Designing a minibinder for gp15 of Bacillus phage SPP1

The binder covers a mostly helical surface of the head completion protein gp15, where leucine and isoleucine side chains lie among positively charged arginines and lysines and beside a short proline-serine-glycine stretch. The starting design, a 93-residue minibinder, meets this surface with its second and fifth helices.

Target sequence: MDIQRVKRLLSITNDKHDEYLTEMVPLLVEFAKDECHNPFIDKDGNESIPSGVLIFVAKAAQFYMTNAGLTGRSMDTVSYNFATEIPSTILKKLNPYRKMAR

Starting binder sequence: SIEEIFDKLEQEGDFDEDAQLRLLIILDDAEDEGDEKQIKKLAKEYPDFLTRAIAALKRFIEKNKDNIDKSPEIADMYNFSLRYAKRLERLQQ

Modelled complex:
């Protein structure tokens, strides 16, 4: 998952948020994998992120960019609690992709 | 911007996958806020929003009906586009 795609999805045309996105996008992808119990890897071992998960990552990243900009939050702050901080309307976007161990 | 999204989706040639995803994000946000209320707000700001959005969704569906098995991303976009096209047509009535 590269930040240029997230920027395109969110209509971001500048580099003001690149540092936040570089840190946040990988963290959000890992959170989505953990929440869904799914590594999102195809049969060839390549990452294959469904569109609904891409939308989740983009929306969650947008949420944090807005709050980080308003609060002046440092990029050194890595203690995010995504499960409690991300609005439930955004978290629900992962529901169709959740898997249980077989 | 919304106008930029529609400009890219209405261009001749191959579809713009990222522009389609951006449209789907806008429609997904409307679902979270209550379809009718948020769509009315968008239609007030962009008077032809519903017509252009339905056309873009239907164009994606038509152009990609044979591409569904190429990737999970395309399959998801196709299914989302079907659902939202149907939904927006109901709101036009």
């Amino acid at each position: 998952m590269d930040i240029q795609r997230v920027k395109r999805l969110l209509s971001i045309t500048n580099d003001k948020h690149d540092e936040y996105l570089t840190e946040m996008v990988p963290l959000l992808v890992e959170f989505a994998k953990d929440e869904c119990h799914n590594p999102f890897i195809d049969k060839d071992g390549n990452e294959s992120i469904p569109s609904g998960v891409l939308i989740f990552v983009a929306k969650a990243a947008q949420f944090y960019m807005t709050n980080a900009g308003l609060t002046g939050r440092s990029m050194d702050t890595v203690s995010y609690n995504f499960a409690t901080e991300i609005p439930s309307t955004i978290l629900k976007k992962l529901n169709p992709y959740r898997k249980m161990a077989r | 911007s919304i106008e930029e999204i529609f400009d890219k989706l209405e261009q001749e040639g191959d579809f713009d996958e990222d522009a389609q995803l951006r449209l789907l994000i806008i429609l997904d946000d409307a679902e979270d806020e209550g379809d009718e209320k948020q769509i009315k707000k968008l239609a007030k700001e962009y008077p032809d929003f519903l017509t252009r959005a339905i056309a873009a969704l239907k164009r994606f569906i038509e152009k990609n009906k044979d591409n569904i098995d190429k990737s999970p991303e395309i399959a998801d976009m196709y299914n989302f586009s079907l659902r939202y096209a149907k939904r927006l047509e109901r709101l036009q009535q």

All structures and outcomes here are model predictions, and none has been checked by experiment. Each step makes replacements in the working design, the best binder so far, and is compared with it. Replacements carry forward only where stated.

1. What does Glu17→Gly + Arg22→Trp + Asp28→Tyr do to the starting binder? The variant ranks worse. Glu17 and Asp28 originally form salt bridges with target Arg5 and Lys93, while Arg22 lies against target Leu9 and hydrogen-bonds to Ser11 and the Arg8 backbone. The variant cannot be placed reliably, so the loss of these polar side chains is only a plausible cause.

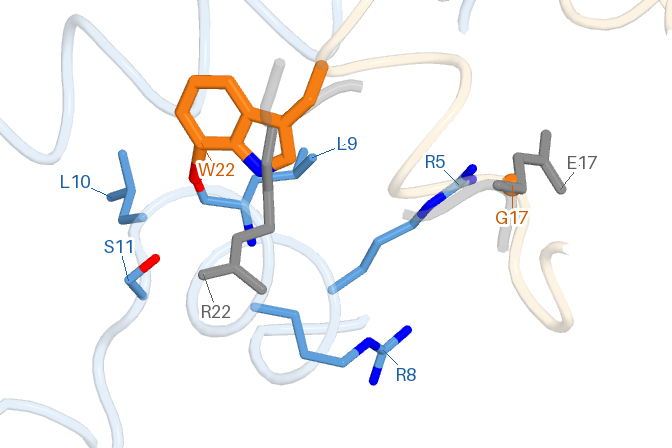
Arg22→Trp and Glu17→Gly near target Arg5, Arg8, Leu9 and Ser11, with old side chains gray, new ones orange and target residues blue. Each close-up shows one of several predicted models, with close polar atoms joined by dashes; the discussion ignores those that don't recur across predictions.

2. How does the shorter acid of Glu73→Asp fare? Predicted affinity is about unchanged. Both residues hydrogen-bond through their backbone to target Ser51. Aspartate adds bonds to that serine's side chain and backbone, but these bring no clear gain, perhaps because they merely replace bonds to water.

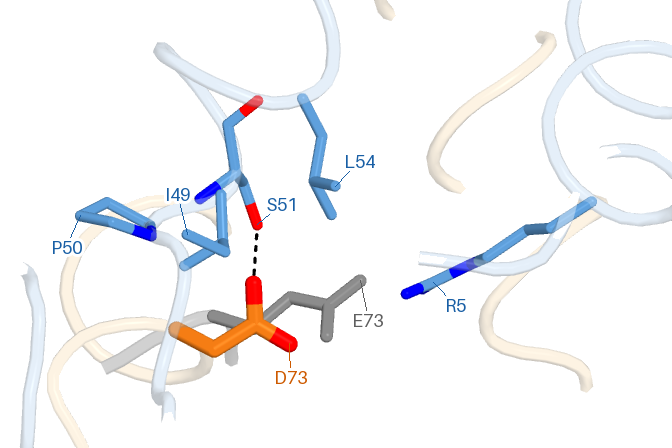
Glu73→Asp with target Arg5, Pro50 and Ser51.

3. What follows from Glu17→Trp alone? The design ranks about the same. Tryptophan cannot keep the glutamate's salt bridge to target Arg5, which suggests that the bridge is dispensable, although the new binding arrangement is too uncertain to interpret.

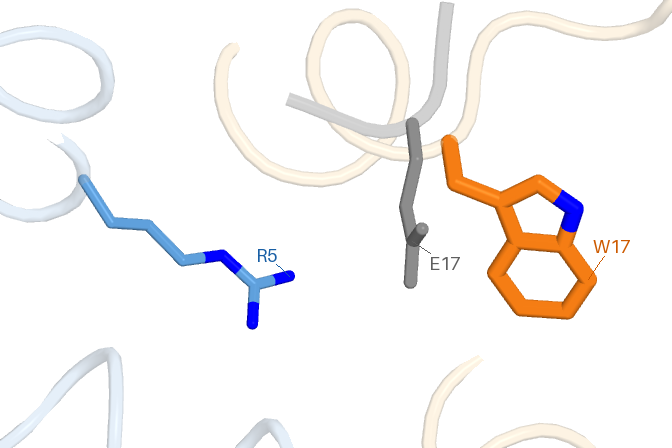
Glu17→Trp beside target Arg5.

4. Does Asp28→Glu + Asp32→Tyr + Glu73→Ser shift the ranking? It stays roughly level. Glu28 preserves the salt bridge to target Lys93, while Tyr32 exchanges its predecessor's bridge for packing against target Thr89, Lys92 and Lys93. Ser73 keeps the backbone bond to target Ser51 and adds a side-chain bond. These changes may each be neutral, or may cancel.

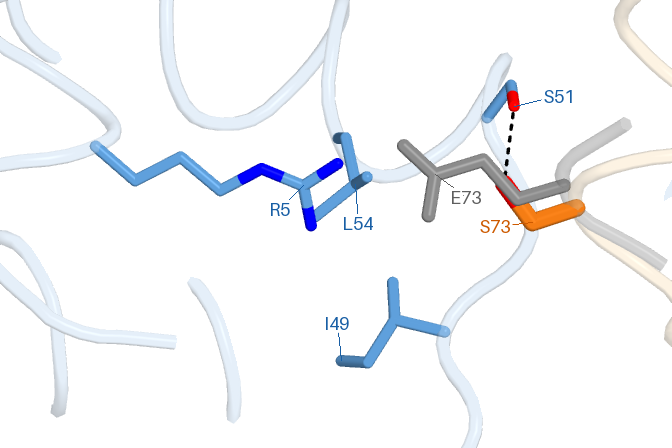
Glu73→Ser with target Arg5, Ile49, Ser51 and Leu54.

5. What happens with Leu21→Asn + Pro72→Asn + Asp76→Gln? The modelled interaction gets weaker. Beforehand, Leu21 rests on target Leu9, Pro72 grazes target Ser48, and Asp76 fits against target Pro50 and Ser51, hydrogen-bonding to the Ser51 backbone and Tyr97. No dependable structure of the new complex emerges. Making position 21 polar or disturbing the aspartate's bonds could each be costly.

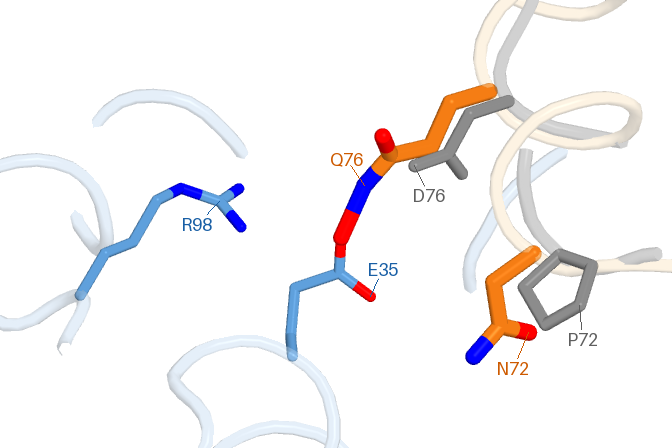
Asp76→Gln and Pro72→Asn, with the old binder overlaid on the new pose, near target Glu35 and Arg98.

6. How does Ile25→Met + Pro72→Ala + Glu73→Asp compare? It ranks slightly better and becomes the working design. Met25 retains contact with target Leu9 and Ile55 and also reaches Lys59. Ala72 sits against target Pro50 and forms a backbone hydrogen bond to Ser48, plausibly because alanine has the amide hydrogen that proline lacks. Asp73 now pairs with target Arg5 in place of bonding to Ser51, and binder Leu21 gains contact with target Ile55. Glu73→Asp was neutral alone, so the gain probably involves one or both of the others.

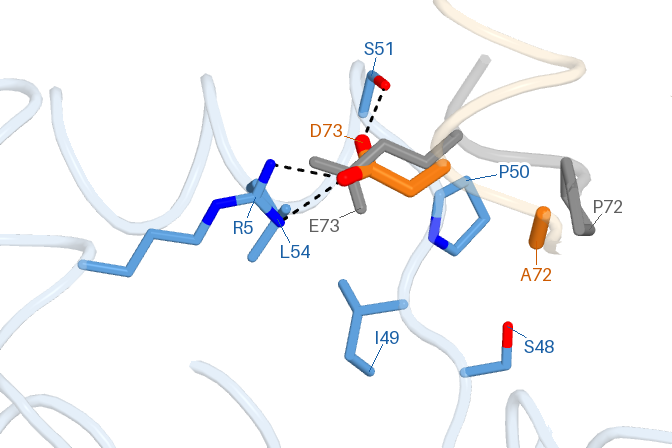
Glu73→Asp and Pro72→Ala with target Arg5, Ser48, Pro50 and Ser51.

7. What is the effect of Met25→Val? Predicted affinity falls. Methionine spans target Leu9, Ile55 and Lys59, and the short, branched valine probably cannot cover the same ground. This remains an inference, since the variant's position on the target is uncertain.

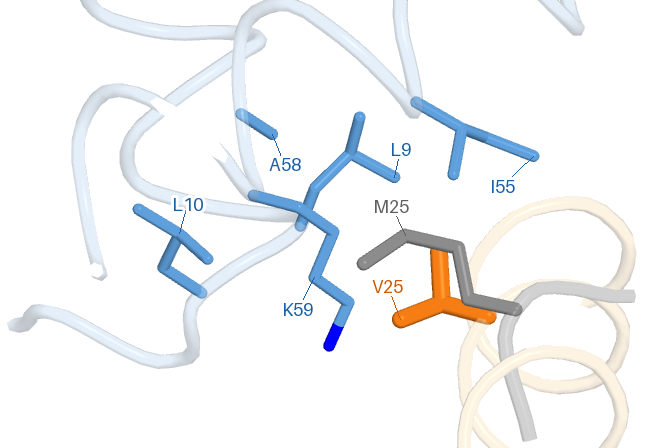
Met25→Val with target Leu9, Ile55 and Lys59.

8. Where does Ile26→Val + Asp28→Gln + Thr51→Glu leave the binder? The modelled interaction gets stronger, and all three replacements carry forward. Gln28 trades a salt bridge with target Lys93 for a hydrogen bond and packing against the same lysine, while binder Leu21 now reaches target Leu54. Binder positions 26 and 51 make no lasting target contact before or after. They could act indirectly, so the glutamine cannot take sole credit.

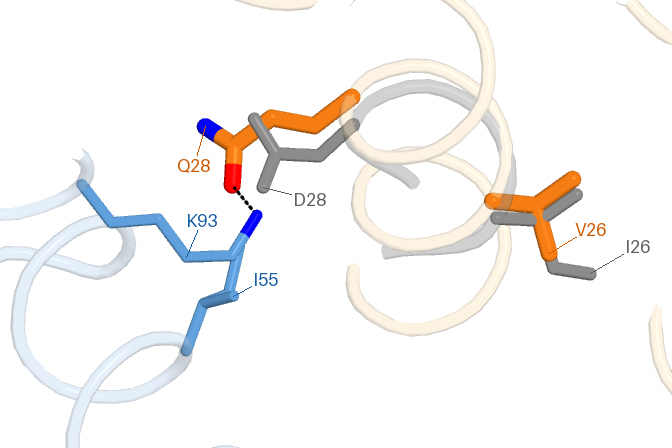
Asp28→Gln and Ile26→Val with target Ile55 and Lys93.

9. What comes of Leu27→Val + Asp48→Leu + Ala75→Arg? The combination is computed to be unfavorable. None of these binder residues, old or new, touches the target consistently, yet Ala72 loses its hold on target Ser48 and Pro50. Changes outside the interface may have shifted how the fifth helix sits.

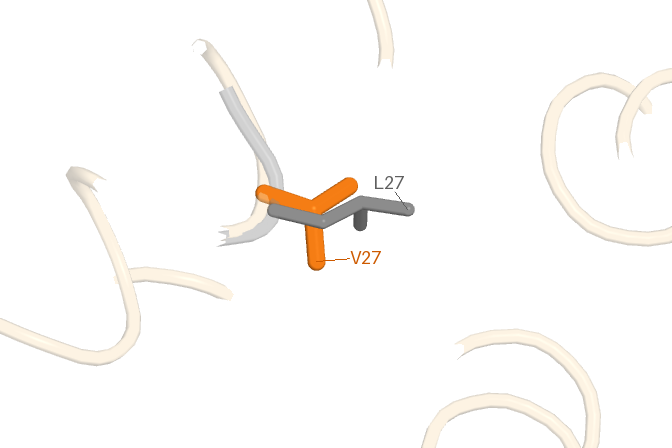
Leu27→Val, with no target residue near enough to draw.

10. How does the binder respond to Arg22→Ile + Ser71→Tyr + Ala72→Thr? It ranks worse. Ile22 still meets target Leu9 but cannot hydrogen-bond to Ser11, and Thr72 keeps the backbone bond to target Ser48 without alanine's packing. Tyr71 bonds to target Asn38, Lys99 and Ser48, where serine only brushed Ser48. Meanwhile binder Leu21 leaves target Leu9, Leu54 and Ile55 for Ser51. The new contacts apparently fail to repay the lost ones.

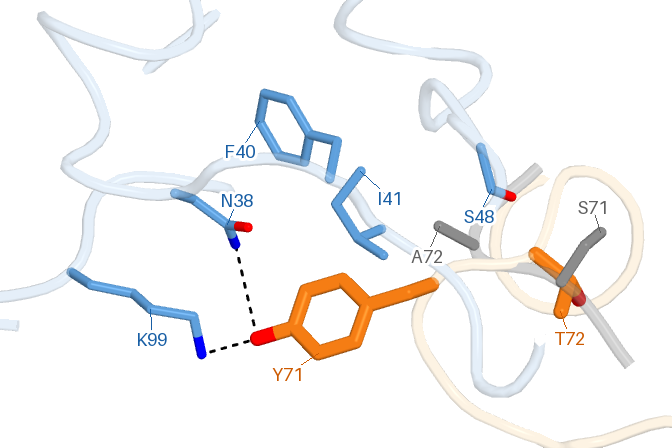
Ser71→Tyr and Ala72→Thr, with the old binder overlaid on the new pose, near target Asn38, Ser48 and Lys99.

11. What does Met77→Gln change? Predicted affinity rises, and Gln77 joins the working design. Either residue bonds through its backbone to target Ser51, so the direct contact does not explain the gain. Binder Leu21 now also rests against that serine, which may reflect a small adjustment in fit.

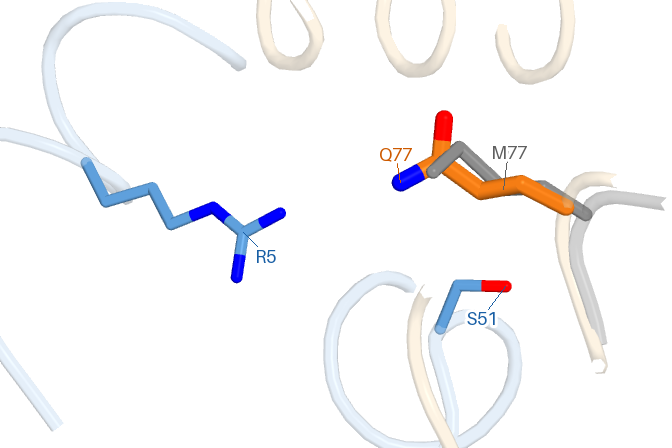
Met77→Gln with target Arg5 and Ser51.

12. How does Asp76→Ser fare? The modelled interaction gets far weaker. Aspartate hydrogen-bonds to the backbone of target Ser51 and Gly52 and to the Ser51 and Tyr97 side chains. Serine keeps much of this but loses the Ser51 backbone bond and the packing against Tyr97. Despite contacts gained elsewhere, a small neutral hydroxyl seems a poor substitute for a carboxylate that can accept bonds from several donors at once.

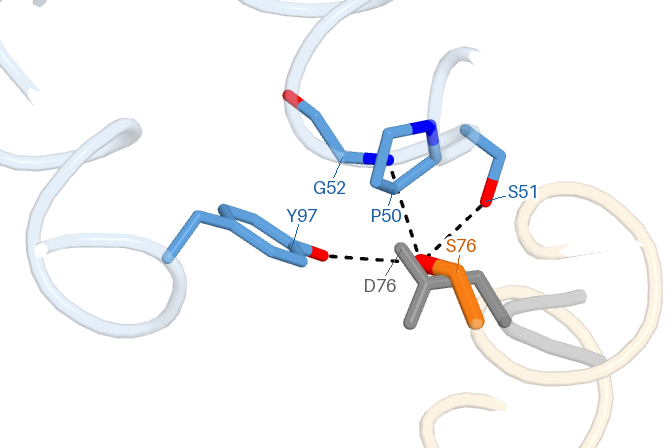
Asp76→Ser with target Pro50, Ser51, Gly52 and Tyr97.

13. What results from Met25→Ser + Ala72→Pro + Phe80→Ala? The variant is far inferior by the score. It has no trustworthy placement on the target. In the working design, Met25 covers target Leu9 and Ile55, Ala72 engages target Ser48 and Pro50, and Phe80 lies over target Gly52. Shrinking two nonpolar side chains and removing a backbone donor could all contribute.

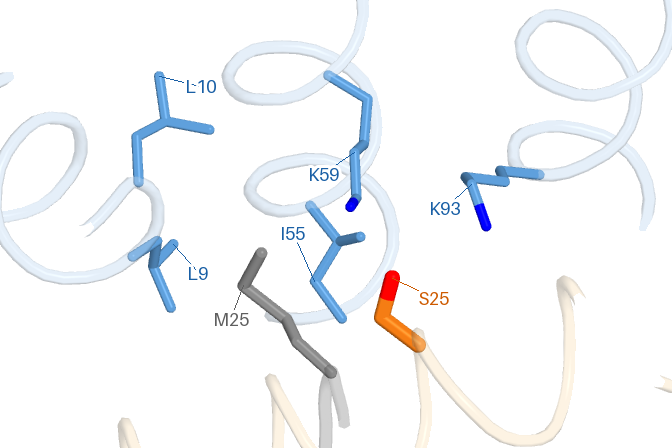
Met25→Ser with target Leu9, Ile55, Lys59 and Lys93.

14. Does Ala75→Arg + Asp76→Ser + Phe80→Met alter predicted affinity? Yes, the predicted affinity falls. Position 75 stays clear of the target, Ser76 keeps the aspartate's contacts except the bond to the target Ser51 side chain, and Met80 settles on target Ser51 and Ile55 instead of Gly52. Binder Arg22 and Gln77 also lose their contacts. Given step 12, the serine is a likely contributor.

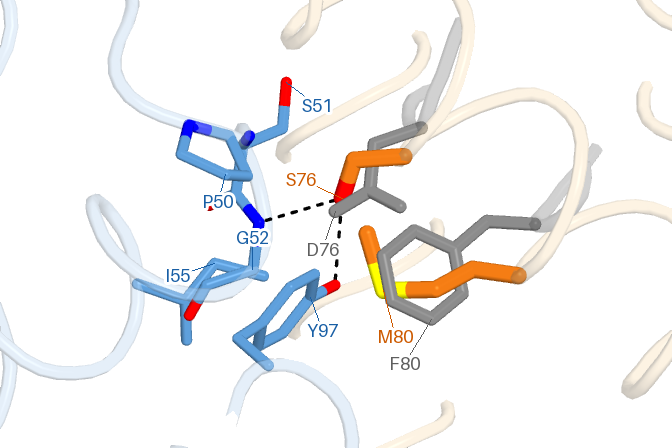
Asp76→Ser and Phe80→Met with target Ser51, Gly52, Ile55 and Tyr97.

15. What about Val26→Ile + Asp76→Ser + Phe80→Met? This set is computed to be unfavorable. Position 26 remains out of steady contact, and positions 76 and 80 now lose theirs. Binder Ala72 parts from target Ser48, and Met25 gives up target Leu9 while gaining Lys59. The fifth helix appears to have slipped from its site.

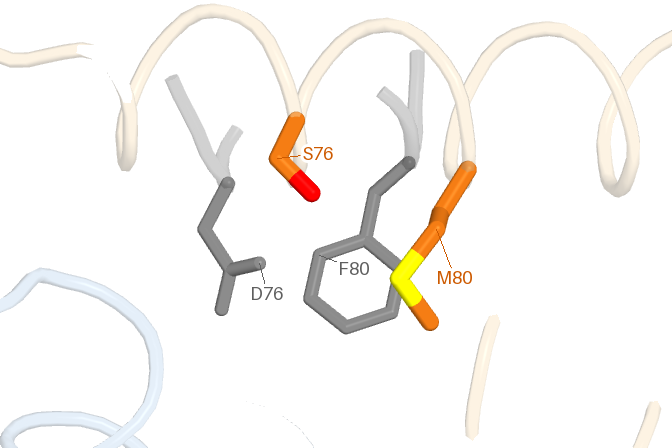
Asp76→Ser and Phe80→Met, with the old binder overlaid on the new pose and no target residue near enough to draw.

16. What does Leu21→Tyr do? Predicted affinity falls sharply. Tyrosine touches target Leu9, Ser51, Leu54 and Ile55, as leucine does, and adds Arg5. However, binder Asp73 loses its salt bridge to that arginine, and Ala72 separates from target Ser48. The larger ring may crowd the site and displace the neighboring binder helix.

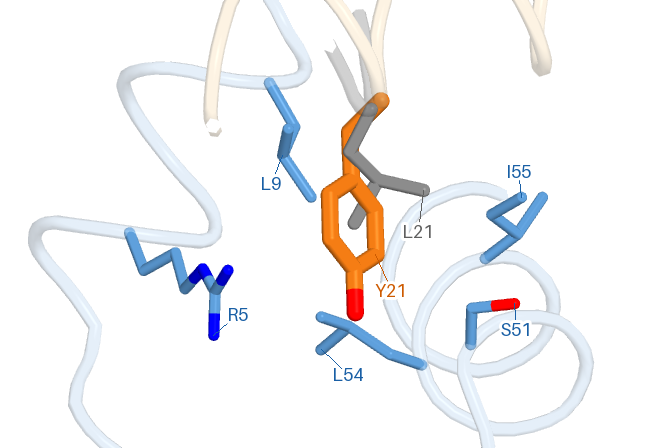
Leu21→Tyr among target Arg5, Leu9, Ser51, Leu54 and Ile55.

17. How does Met25→Ser + Gln28→Asp + Ala72→Pro compare? It ranks far worse. The replaced residues supply packing on target Leu9 and Ile55 and hydrogen bonds to target Lys93 and Ser48, and the new complex is too uncertain to read. Ser25 and Pro72 also appear in step 13, which casts suspicion on that pair without separating their effects.

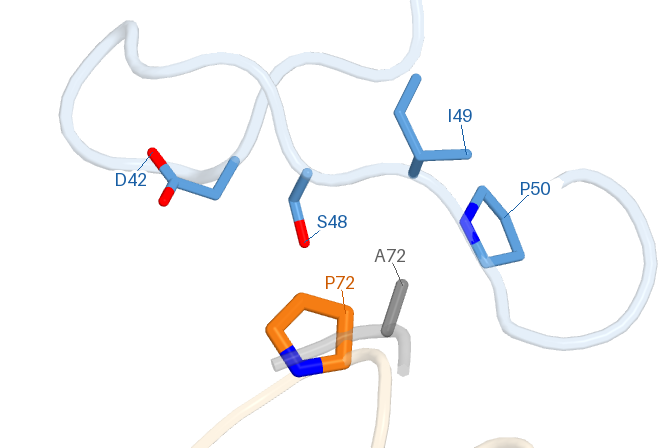
Ala72→Pro with target Asp42, Ser48, Ile49 and Pro50.

18. What follows from Leu9→Val + Asp76→Ser + Phe80→Met in the binder? The modelled interaction gets weaker. The binder's own position 9 has no lasting target contact in either form. Ser76 loses packing on target Tyr97 and the bond to the Ser51 side chain, while Met80 touches target Ile55 in place of Gly52. The variants pairing Ser76 with Met80 all suffer less than Ser76 alone, so methionine may compensate partly, but it is never tried by itself.

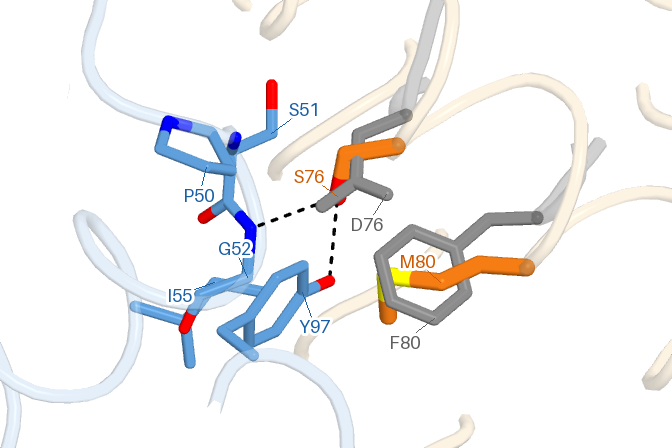
Asp76→Ser and Phe80→Met beside target Pro50, Ser51, Gly52, Ile55 and Tyr97.

19. What is the effect of Gln38→Glu? The ranking hardly moves, and the replacement is not kept. This third-helix position has no steady target contact with either side chain. Binder Gln28 and Asp29 gain contacts with target Lys93, without evident benefit.

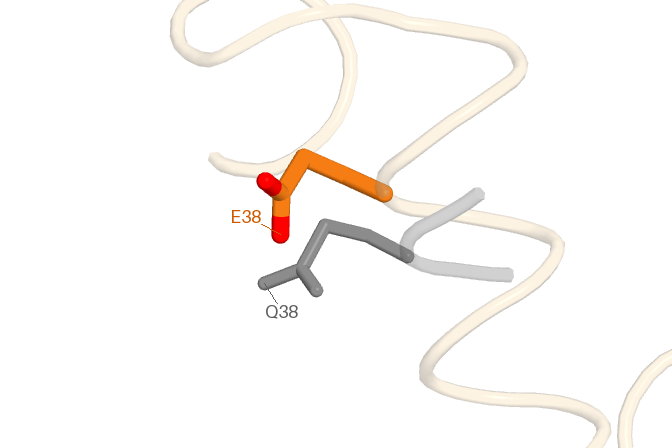
Gln38→Glu, with no target residue close enough to show.

The best design overall is the one from step 11, carrying Ile25→Met + Ile26→Val + Asp28→Gln + Thr51→Glu + Pro72→Ala + Glu73→Asp + Met77→Gln. It ranks far better than the start, and its interface is predicted with moderate confidence.

Final binder sequence: SIEEIFDKLEQEGDFDEDAQLRLLMVLQDAEDEGDEKQIKKLAKEYPDFLERAIAALKRFIEKNKDNIDKSADIADQYNFSLRYAKRLERLQQ

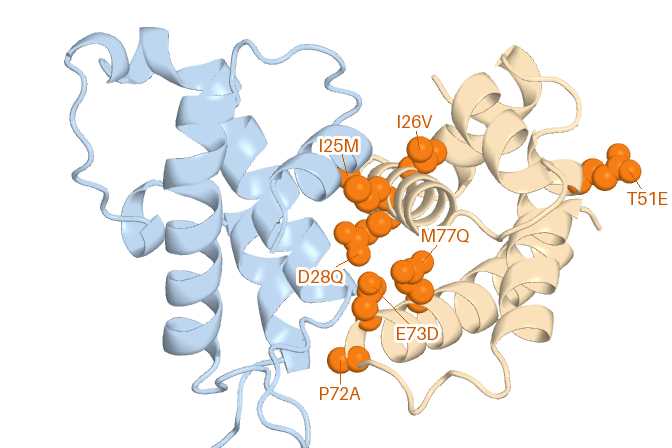
The whole final complex, with the target pale blue, the binder pale orange and side chains that differ from the start as orange spheres.

What does this target want from a binder? The predictions favor well-fitted nonpolar side chains over target Leu9, Leu54 and Ile55. Leucine suits binder position 21, where tyrosine does much worse, and methionine suits position 25, where valine does worse. On the fifth helix they strongly favor aspartate over serine at position 76, bonded to target Ser51, Gly52 and Tyr97. Glutamine is preferred to methionine at 77, though the reason is unclear. Binder Ala72 against target Ser48 and Pro50, and binder Phe80 over target Gly52, also belong to the favored arrangement, but were changed only alongside other residues.

Around this center, the favored design answers the target's positive charges with acidic or polar groups: Asp18 meets target Arg5 and Arg8, Asp73 meets target Arg5, Asp29 meets target Lys59, and Gln28 and Asp32 meet target Lys93. Binder Arg22 adds packing on target Leu9 and a hydrogen bond to Ser11. Not every salt bridge seems necessary, as the replacements at 17, 28 and 32 suggest.

The predictions argue against a bulky ring at 21, short side chains at 25, serine at 76 and, less certainly, proline at 72. Extra contacts alone are a poor guide: several variants gain them yet rank worse while the central packing or the fifth helix's hydrogen bonds are disturbed.